A nanobody against a fungal glutaredoxin-like protein

A phenylalanine on a β-strand marked the site on this target, a glutaredoxin-like protein from an unclassified Coemansia. Leucines and a tryptophan followed it in the sequence, and helices bearing both charged and hydrophobic side chains lay to either side. The binder was a 116-residue nanobody, numbered sequentially here rather than by an antibody scheme. Every structure and binding outcome below came from computation, and none from experiment.

Target sequence: MVAKRGAQRLMLTMFTHNRCQLCVHAKEALEHVRQQIPFDIKEVDIRKPGNEAWFEEYKHDVPVIHVNDEFLLWHRVDVAETVAKLQKIQESGSGQQSSAGPGDTRE

Starting nanobody: QVQLVESGGGLVQPRGSLRLSCAASGFSGKFNAMSWYRQAPGKEREMVSTIVIATGEENYSDSVKGRFTISRDNAKNTVYLHMNSLKPEDTAVYYCNAKGTRPTPWGQGTQVTVSS

Computed backbone of the complex, before any changes:
């Protein structure tokens, strides 16, 4: 349970495959993003069996990033822009679970 | 079952303008974004613009920034692509695609041809 104001859990999904040079660069940029705003991340290999519909949708767009199952961005991860987008999403969800605790996000 | 119908394509002169429409029907679940893609002859389909429904955030590929504008109407099931300053390189079949928790199928697309 999220107890803190503005402390919404961010779950990223990165749609990728193993021959994707932009995906390598995106992973590196996301590590820098994570230094500024915490998130969990999983990767979905669009070429694995069972992901055929994702492959058809995203095969020319990888990397594609969703946050909390919603589309966020594709191809390039600009660190500053991505931090700002994630902060905005976190702020939009801040009223969903009331938190009375003081929020201190100094990192 | 979502069905997406693209329309508004046609033949236009360079520096001209065109508005594409994307109507979604039969979609009972929520989608969180609508994207425009294009596929030029001999090239792979590429995403050119996306609008996030909840926030209204617009995203554009570098090739169309400043020239194309994505918008939606009050009905919430129709998205537009306003294309200005068109170039021959913009010649392609344009598709829209709804983004949600599950992938959605592609529509037939609408042809945009910019004469040289």
């Amino acid at each position: 349970m999220v107890a803190k104001r503005g402390a919404q859990r961010l779950m990223l999904t990165m749609f990728t495959h193993n021959r994707c040079q932009l995906c390598v660069h995106a992973k590196e940029a996301l590590e820098h993003v994570r230094q500024q705003i915490p998130f969990d991340i999983k990767e979905v290999d669009i070429r694995k069996p069972g992901n055929e519909a994702w492959f058809e949708e995203y095969k020319h767009d990888v990397p594609v990033i969703h946050v909390n199952d919603e589309f966020l961005l594709w191809h390039r991860v600009d660190v500053a822009e991505t931090v700002a987008k994630l902060q905005k999403i976190q702020e939009s969800g801040s009223g969903q679970q009331s938190s009375a605790g003081p929020g201190d996000t100094r990192e | 079952q979502v069905q997406l119908v693209e329309s508004g394509g046609g033949l236009v002169q360079p520096r001209g303008s065109l508005r594409l429409s994307c109507a979604a029907s039969g979609f009972s679940g929520k989608f969180n974004a609508m994207s425009w893609y294009r596929q030029a002859p001999g090239k792979e389909r590429e995403m050119v613009s996306t609008i996030v429904i909840a926030t209204g955030e617009e995203n554009y590929s570098d090739s169309v920034k400043g020239r194309f504008t994505i918008s939606r109407d009050n009905a919430k099931n129709t998205v537009y692509l306003h294309m200005n300053s068109l170039k021959p390189e913009d010649t392609a079949v344009y598709y829209c695609n709804a983004k949600g928790t599950r992938p959605t199928p592609w529509g037939q697309g609408t042809q945009v041809t910019v004469s040289s």

In the starting model, the binder's M47 and T50 lay against target F71. Binder Y37 and E44 hydrogen-bonded to the target's loop residues D61 and H60, CDR2 reached target K85 on one helix, and CDR3 met target A53, W54 and E57 on another. Both chains began with an E57, so the two need keeping apart. Each variant was compared with the parent sequence, meaning the best design up to that point.

1. T50->S trimmed a methyl group from a CDR2 residue that rested on target F71. The prediction flagged no real change in affinity, and the parent sequence stayed. Serine still reached the ring, so the methyl seemed dispensable, although binder N32 lost its hydrogen bond to the backbone of target D69.

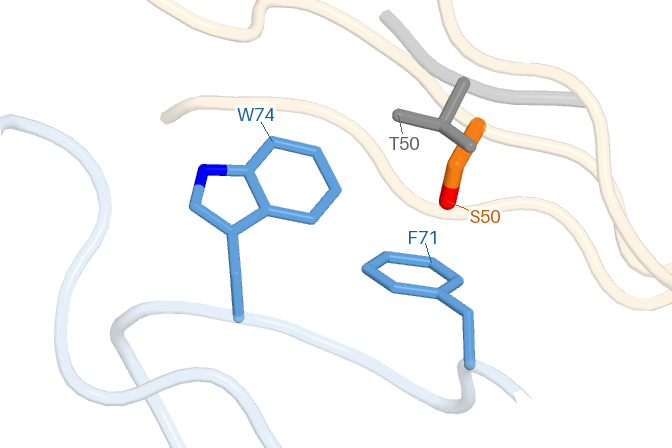
T50->S is shown beside target F71 and W74, with the old side chain in gray, the new one in orange and target residues in blue. Dashes in these pictures mark polar contacts in a single prediction; the description keeps to bonds found in a majority of the models.

2. V52->L + A54->K changed two CDR2 positions, where the valine had only grazed target F71 and the alanine had no lasting contact. For this variant, the interface was predicted to bind better, and it became the parent sequence. L52 now lay against F71 and K54 formed a salt bridge with target E70, while binder N32 gave up its bond to target D69. Longer side chains plausibly closed the distance to both a hydrophobic patch and a negative charge, but the credit could not be divided between them.

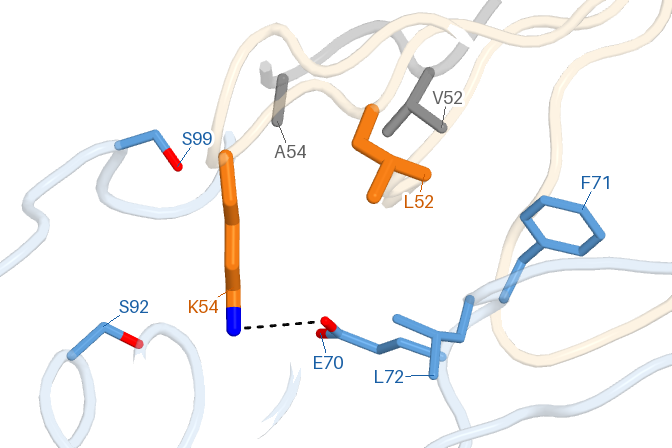
V52->L + A54->K is shown with target E70, F71 and L72.

3. R102->V replaced a CDR3 arginine that sat near another positive charge, target R106. The variant was expected to bind about equally well and was not kept. The valine only brushed target W54 and E57, so removing the possible repulsion apparently gained little in this setting.

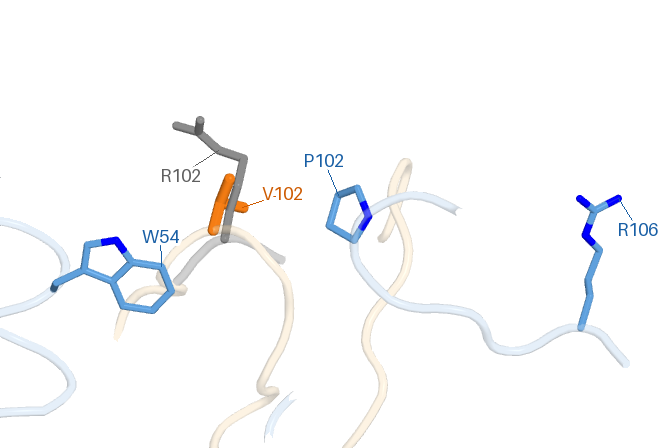
R102->V is shown with target W54, P102 and R106.

4. R102->K put a different positive side chain at the same binder position near target R106. Introduced into this binder, it was a neutral change for predicted binding, and the arginine stayed. The lysine made only glancing contact with target W54. Like the valine, it seemed to find too little of the target to matter.

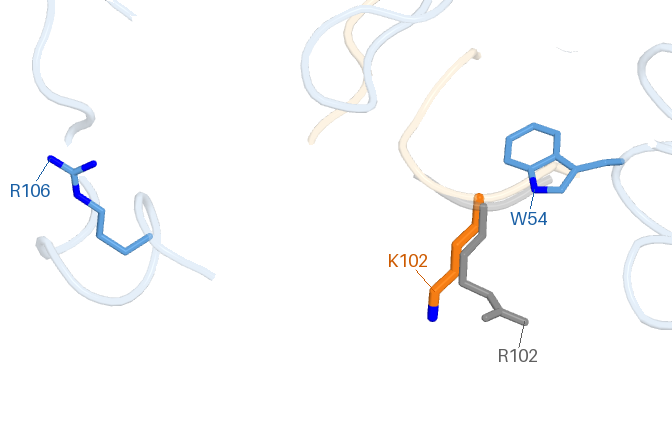
R102->K is shown with target W54 and R106.

5. S28->E + T50->F altered a CDR1 serine that skimmed T105 and E107 in the target's tail, along with the threonine that by now touched both target F71 and W74. Predicted affinity stood level with that of the parent sequence, which was retained. E28 found no regular partner, and F50 met the same aromatic rings as before. The binder shifted, however, and its N59 lost contact with target W74 and its hydrogen bond to target K85. The phenyl ring may have been accommodated at the expense of a neighbor.

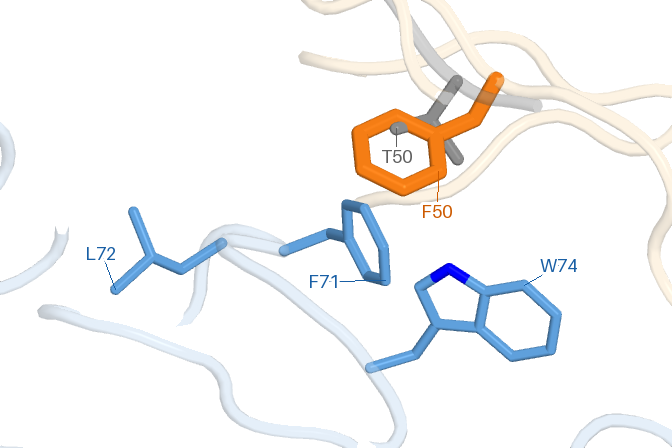
T50->F is shown with target F71, L72 and W74.

6. E58->T + T104->S changed a CDR2 glutamate with no stable contact and a CDR3 threonine whose backbone hydrogen-bonded to target E57. The calculation flagged a gain in affinity, and both mutations were carried forward. T58 made a backbone hydrogen bond to target K85, and S104 bonded to target E57 through its side chain. A small hydroxyl is a natural donor to a carboxylate, and CDR2 may also have settled closer to its helix, but neither mutation was tested alone.

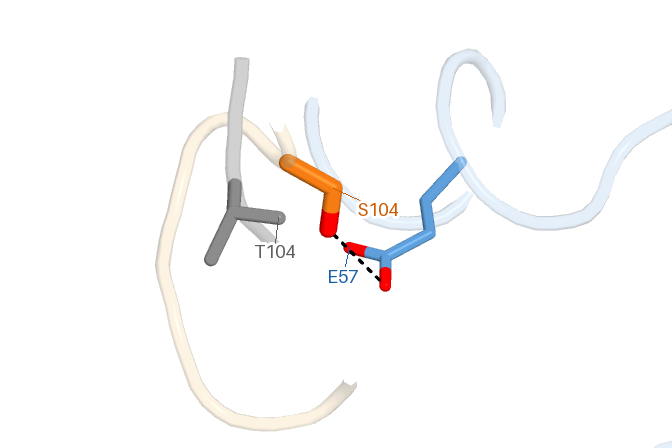
T104->S is shown with target E57.

7. S28->Y + T50->Y placed tyrosines at a CDR1 position that was then out of contact and at the CDR2 position against target F71 and W74. For this variant, the interface was predicted to bind far worse, and it was dropped. The model could not place the binder reliably, so there were no new contacts to interpret. Since phenylalanine had been tolerated at 50, size alone was a poor explanation. The added hydroxyl might have been hard to bury, or Y28 might have been responsible.

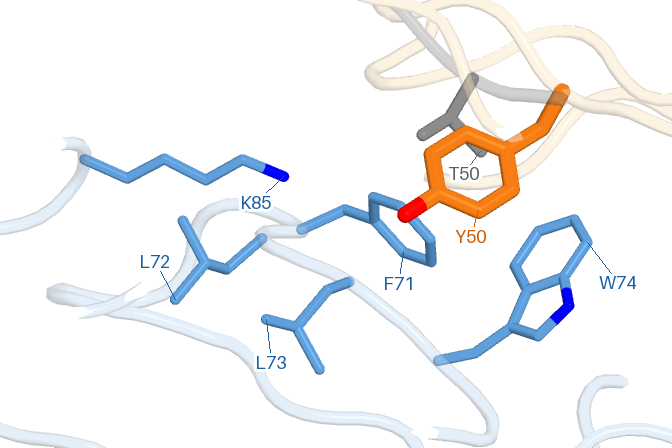
T50->Y is shown with target F71, L72, L73, W74 and K85.

8. L52->Q + E57->P replaced the binder leucine lying on target F71 and L72 and the binder glutamate that leaned on target K85 and paired with target K88. The variant was expected to bind worse and was set aside. Both new residues barely reached the target, and the binder moved, separating its A33 from target F71 and its K54 from target E70. A polar amide is a poor match for a hydrophobic patch, and proline restricts the backbone while offering little reach, so either could have loosened CDR2.

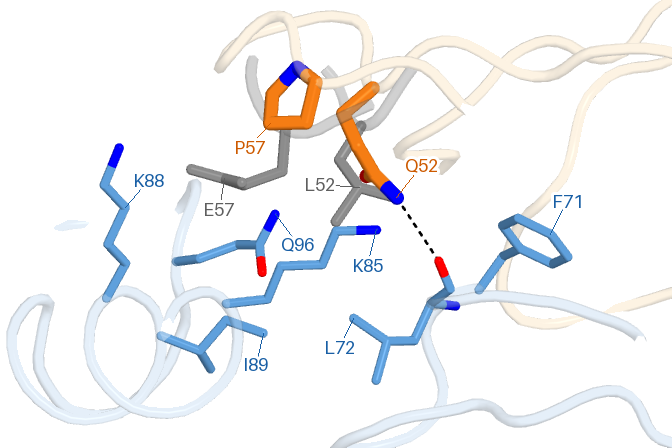
L52->Q + E57->P is shown with target F71, L72, K85, K88 and I89.

9. N32->L + T50->V removed two polar groups from the binder. N32 in CDR1 had touched target E70 and F71 and hydrogen-bonded to the F71 backbone, while T50 sat on target F71 and W74. The pair was a severe setback for predicted binding and was rejected. V50 kept the threonine's contacts, but L32 retained only E70, and neighboring binder A33 came off F71. Leucine's side chain cannot hydrogen-bond to a strand, which made it the likelier cause, though a need for the hydroxyl at 50 was not excluded.

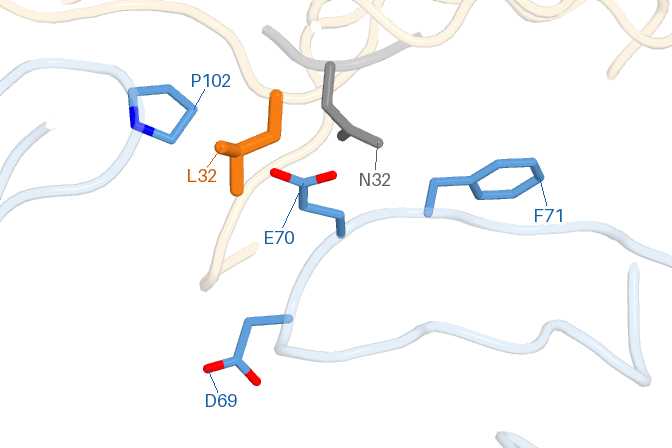
N32->L is shown with target D69, E70 and F71.

10. K30->R + T55->S made conservative changes to a CDR1 lysine with no settled contact and a CDR2 threonine that just reached target I89. Computed affinity stood about level with that of the parent sequence, so neither was adopted. Neither new side chain engaged the target. The binder shifted, gaining a backbone hydrogen bond from its M47 to target D61 and closer contact between its P103 and target E57, with no evident net benefit.

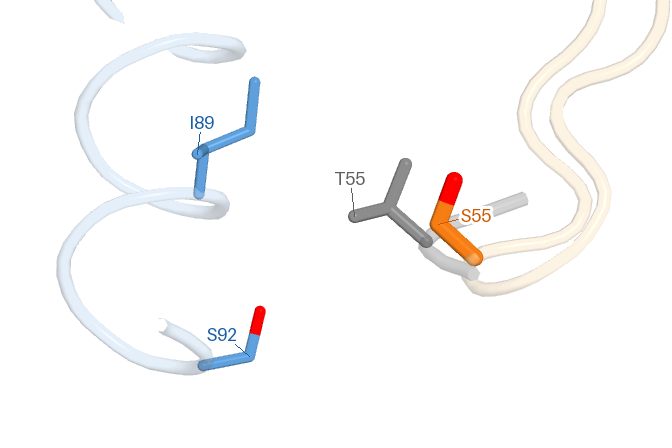
T55->S is shown with target I89 and S92.

11. E57->I exchanged the binder's CDR2 glutamate, which lay against target K85 and formed a salt bridge with target K88, for a branched hydrophobic residue. The model flagged a large gain in affinity, and this variant became the parent sequence. I57 nestled against target K85, K88 and I89. Binder T55 gained a backbone hydrogen bond to K88 and binder N59 closed onto target L73, although binder N32 eased off target F71 and the bridge from binder K54 to target E70 dropped out of this model. Lysines have long aliphatic stems, and together with I89 these probably offered a hydrophobic surface worth more than an exposed ion pair.

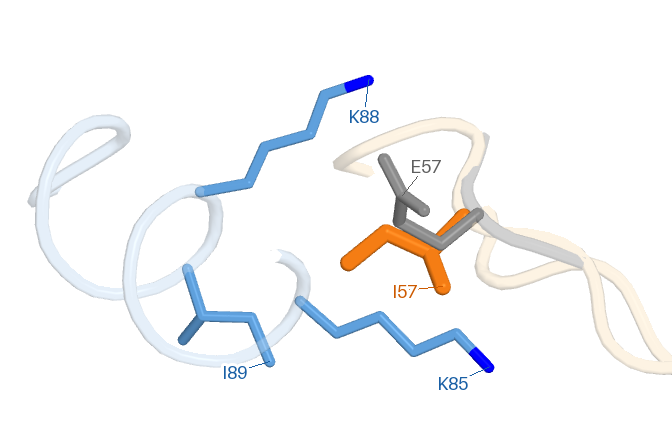
Binder E57->I is shown with target K85, K88 and I89.

12. T101->S + R102->V changed adjacent CDR3 residues, of which the threonine made no consistent contact and the arginine now just grazed target E57. For this variant, the interface was predicted to bind better, and both mutations were kept. S101 remained out of contact, but V102 settled onto target A53, W54 and E57. Binder S104 added a backbone hydrogen bond to target E57, while binder K99 lost its salt bridge to it. The valine's packing was the obvious explanation, yet the same mutation had been neutral in variant 3. Its value apparently depended on S101 or on the mutations adopted in between.

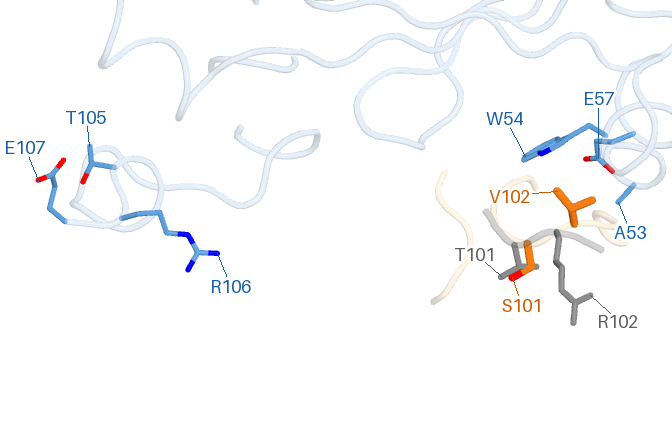
T101->S + R102->V is shown with target A53, W54 and E57 and tail residues T105, R106 and E107.

13. L52->F enlarged the CDR2 leucine, which in this parent sequence rested on target L72. The variant was predicted to bind far worse and was discarded. The phenylalanine lost L72 and only skimmed target F71, and binder N59 came away from target L73. Hydrophobicity alone was evidently insufficient, and the rigid, flat ring probably could not occupy the space that leucine had filled.

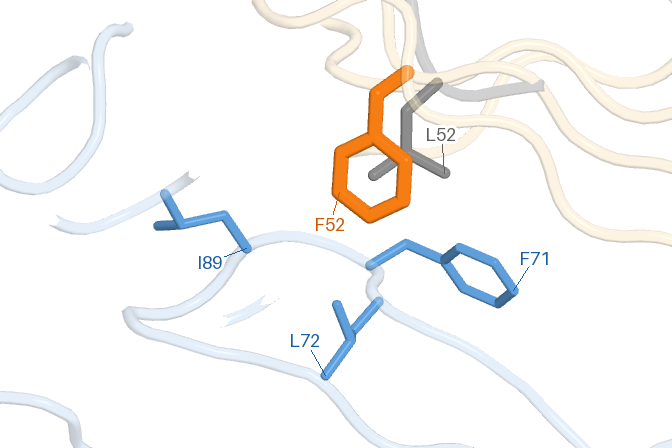
L52->F is shown with target F71, L72 and I89.

14. M34->I + K54->R changed a CDR1 methionine that did not engage the target and the CDR2 lysine, which was again paired with target E70. Together they were neutral for predicted binding, and the parent sequence stood. I34 made no contact either, R54 preserved the salt bridge, and binder L52 picked up target F71. Either positive side chain seemed adequate opposite E70.

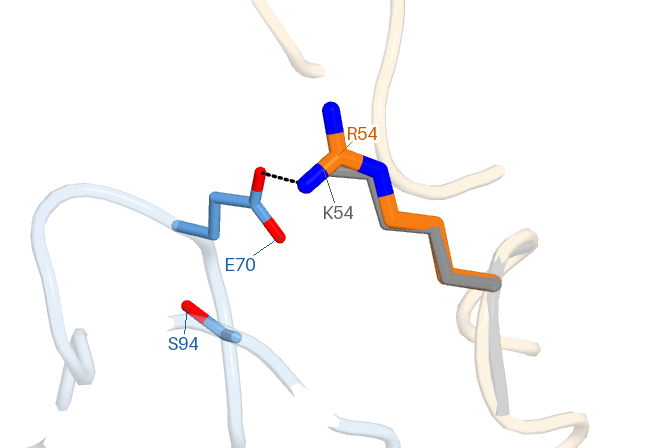
K54->R is shown with target E70 and S94.

15. N59->D + P103->T altered a CDR3 proline that lightly touched target E57 and a well-connected CDR2 asparagine. N59 had hydrogen-bonded to the target's L72 backbone and to K85 while lying against its L73 and W74. Predicted affinity fell far below that of the parent sequence, and the variant was not kept. D59 still touched W74 and formed a salt bridge with K85, but lost L72 and L73 and sat near the negative charge of target E81. T103 barely met the target, and binder V102 lifted off target A53 and E57. Binder L52 also slid from L72 to F71, while binder K99 regained its bridge to target E57. Aspartate lacks the amide's hydrogen-bond donor, and removing proline may have relaxed CDR3, so both mutations were plausible causes.

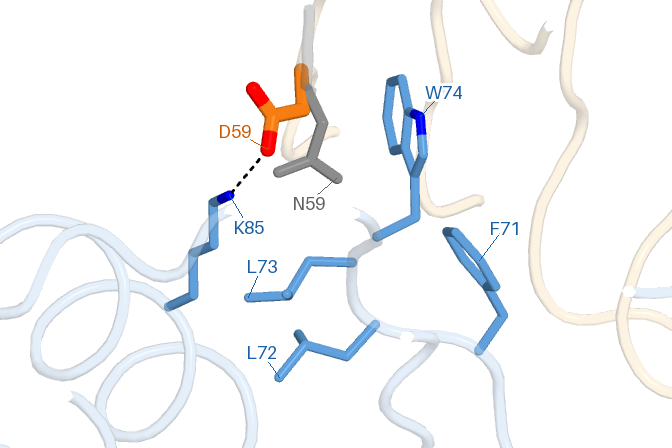
N59->D is shown with target F71, L72, L73, W74 and K85.

16. L52->Y + T58->V replaced the binder leucine on target L72 and a CDR2 threonine that by then only brushed target K85. The prediction flagged a large loss of affinity, and the parent sequence was retained. Y52 hydrogen-bonded to target E70 and lay against it and target I89, while V58 remained marginal. As with phenylalanine, the contact with L72 disappeared and binder N59 left target L73. That repeated pattern implicated the ring at 52, whose new contacts apparently did not compensate.

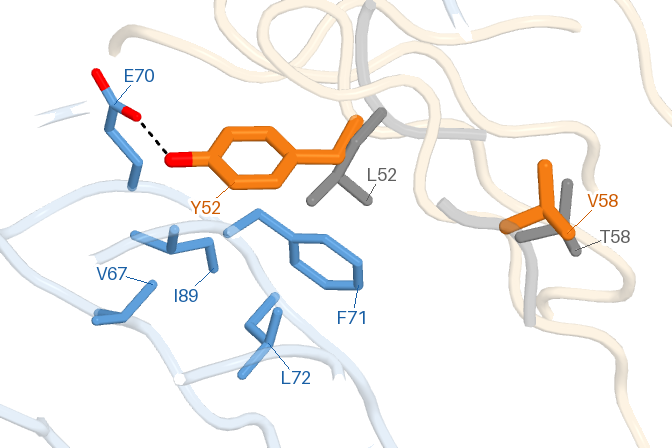
L52->Y + T58->V is shown with target V67, E70, F71, L72 and I89.

17. S28->T + V102->R changed a CDR1 serine that was clear of the target and put arginine back in place of the CDR3 valine on target A53, W54 and E57. For this variant, the interface was predicted to bind far worse, and it was rejected. Neither new residue held a contact, and binder S104 lost its side-chain hydrogen bond to target E57. Because position 28 was out of contact both before and after, the result suggested that this parent sequence relied on the compact valine to seat CDR3.

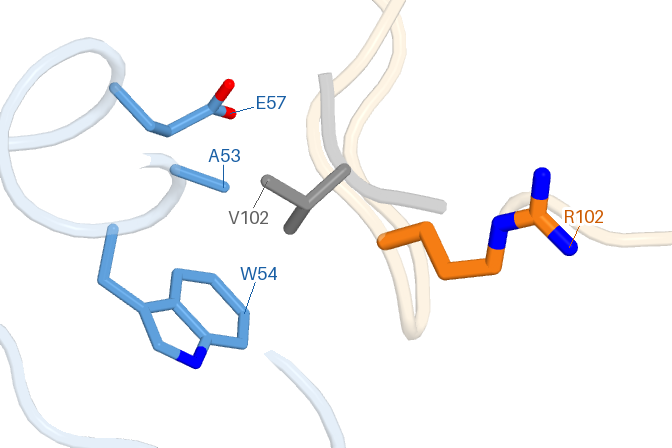
V102->R is shown with target A53, W54 and E57.

18. K99->I replaced a CDR3 lysine that lay against target F71. The variant was expected to bind worse and was not adopted. I99 touched both target Y58 and F71, and binder M47 and L52 gained contacts too. However, binder N32 lost its hydrogen bond to the F71 backbone, and binder Y37 let go of target D61. The branched side chain may have nudged the binder away from these polar anchors, at a cost that the extra packing did not repay.

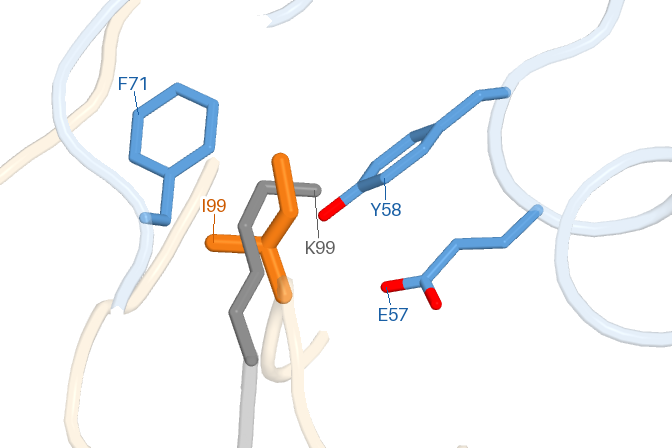
K99->I is shown with target E57, Y58 and F71.

The best design overall was variant 12, which carried V52->L + A54->K + E57->I + E58->T + T101->S + R102->V + T104->S. It was predicted to bind far better than the starting nanobody, with a confidently modelled interface.

Final sequence: QVQLVESGGGLVQPRGSLRLSCAASGFSGKFNAMSWYRQAPGKEREMVSTILIKTGITNYSDSVKGRFTISRDNAKNTVYLHMNSLKPEDTAVYYCNAKGSVPSPWGQGTQVTVSS

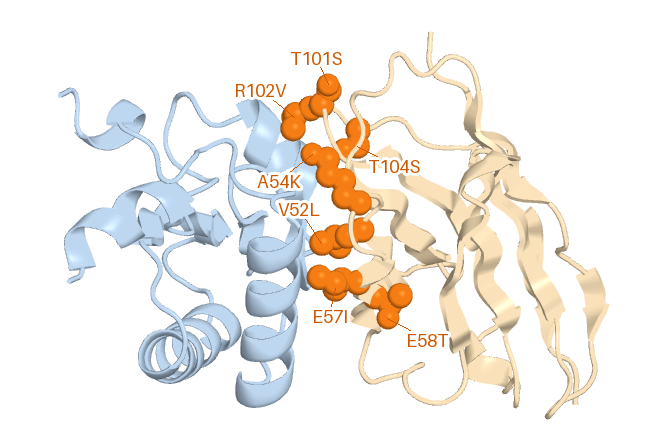
The final complex is shown with the target in pale blue, the binder in pale orange and the side chains that differ from the start as orange spheres.

Taken together, the predictions favored a binder that covered the target's F71 to W74 strand and held it with hydrogen bonds. Binder A33, M47, T50, L52 and K99 supplied much of the packing, and asparagines at 32 and 59 bonded to the strand's backbone. Leucine was the preferred side chain at 52, whereas 50 tolerated serine or phenylalanine without gain. On the flanking helices, the models favored branched aliphatic residues, with binder I57 against target K85, K88 and I89 and, in the later background, binder V102 against target A53, W54 and E57. Isoleucine at 57 was the clearest improvement from a single mutation.

Around this core, the favored design placed a positive charge at binder 54 opposite target E70, a small hydroxyl at binder 104 opposite target E57, and binder Y37 against target D61. Its framework residues D62 and K65 also paired with target R76 and E81, though these were never varied. The predictions argued against aromatic rings at binder 52 and isoleucine at 99. Less directly, since other mutations came with them, they disfavored replacing either asparagine, glutamine at 52, proline at 57, tyrosine at 50, threonine at 103 and a return to arginine at 102. On this target, a close fit that preserved the hydrogen bonds to the strand tended to be favored over added bulk or another salt bridge.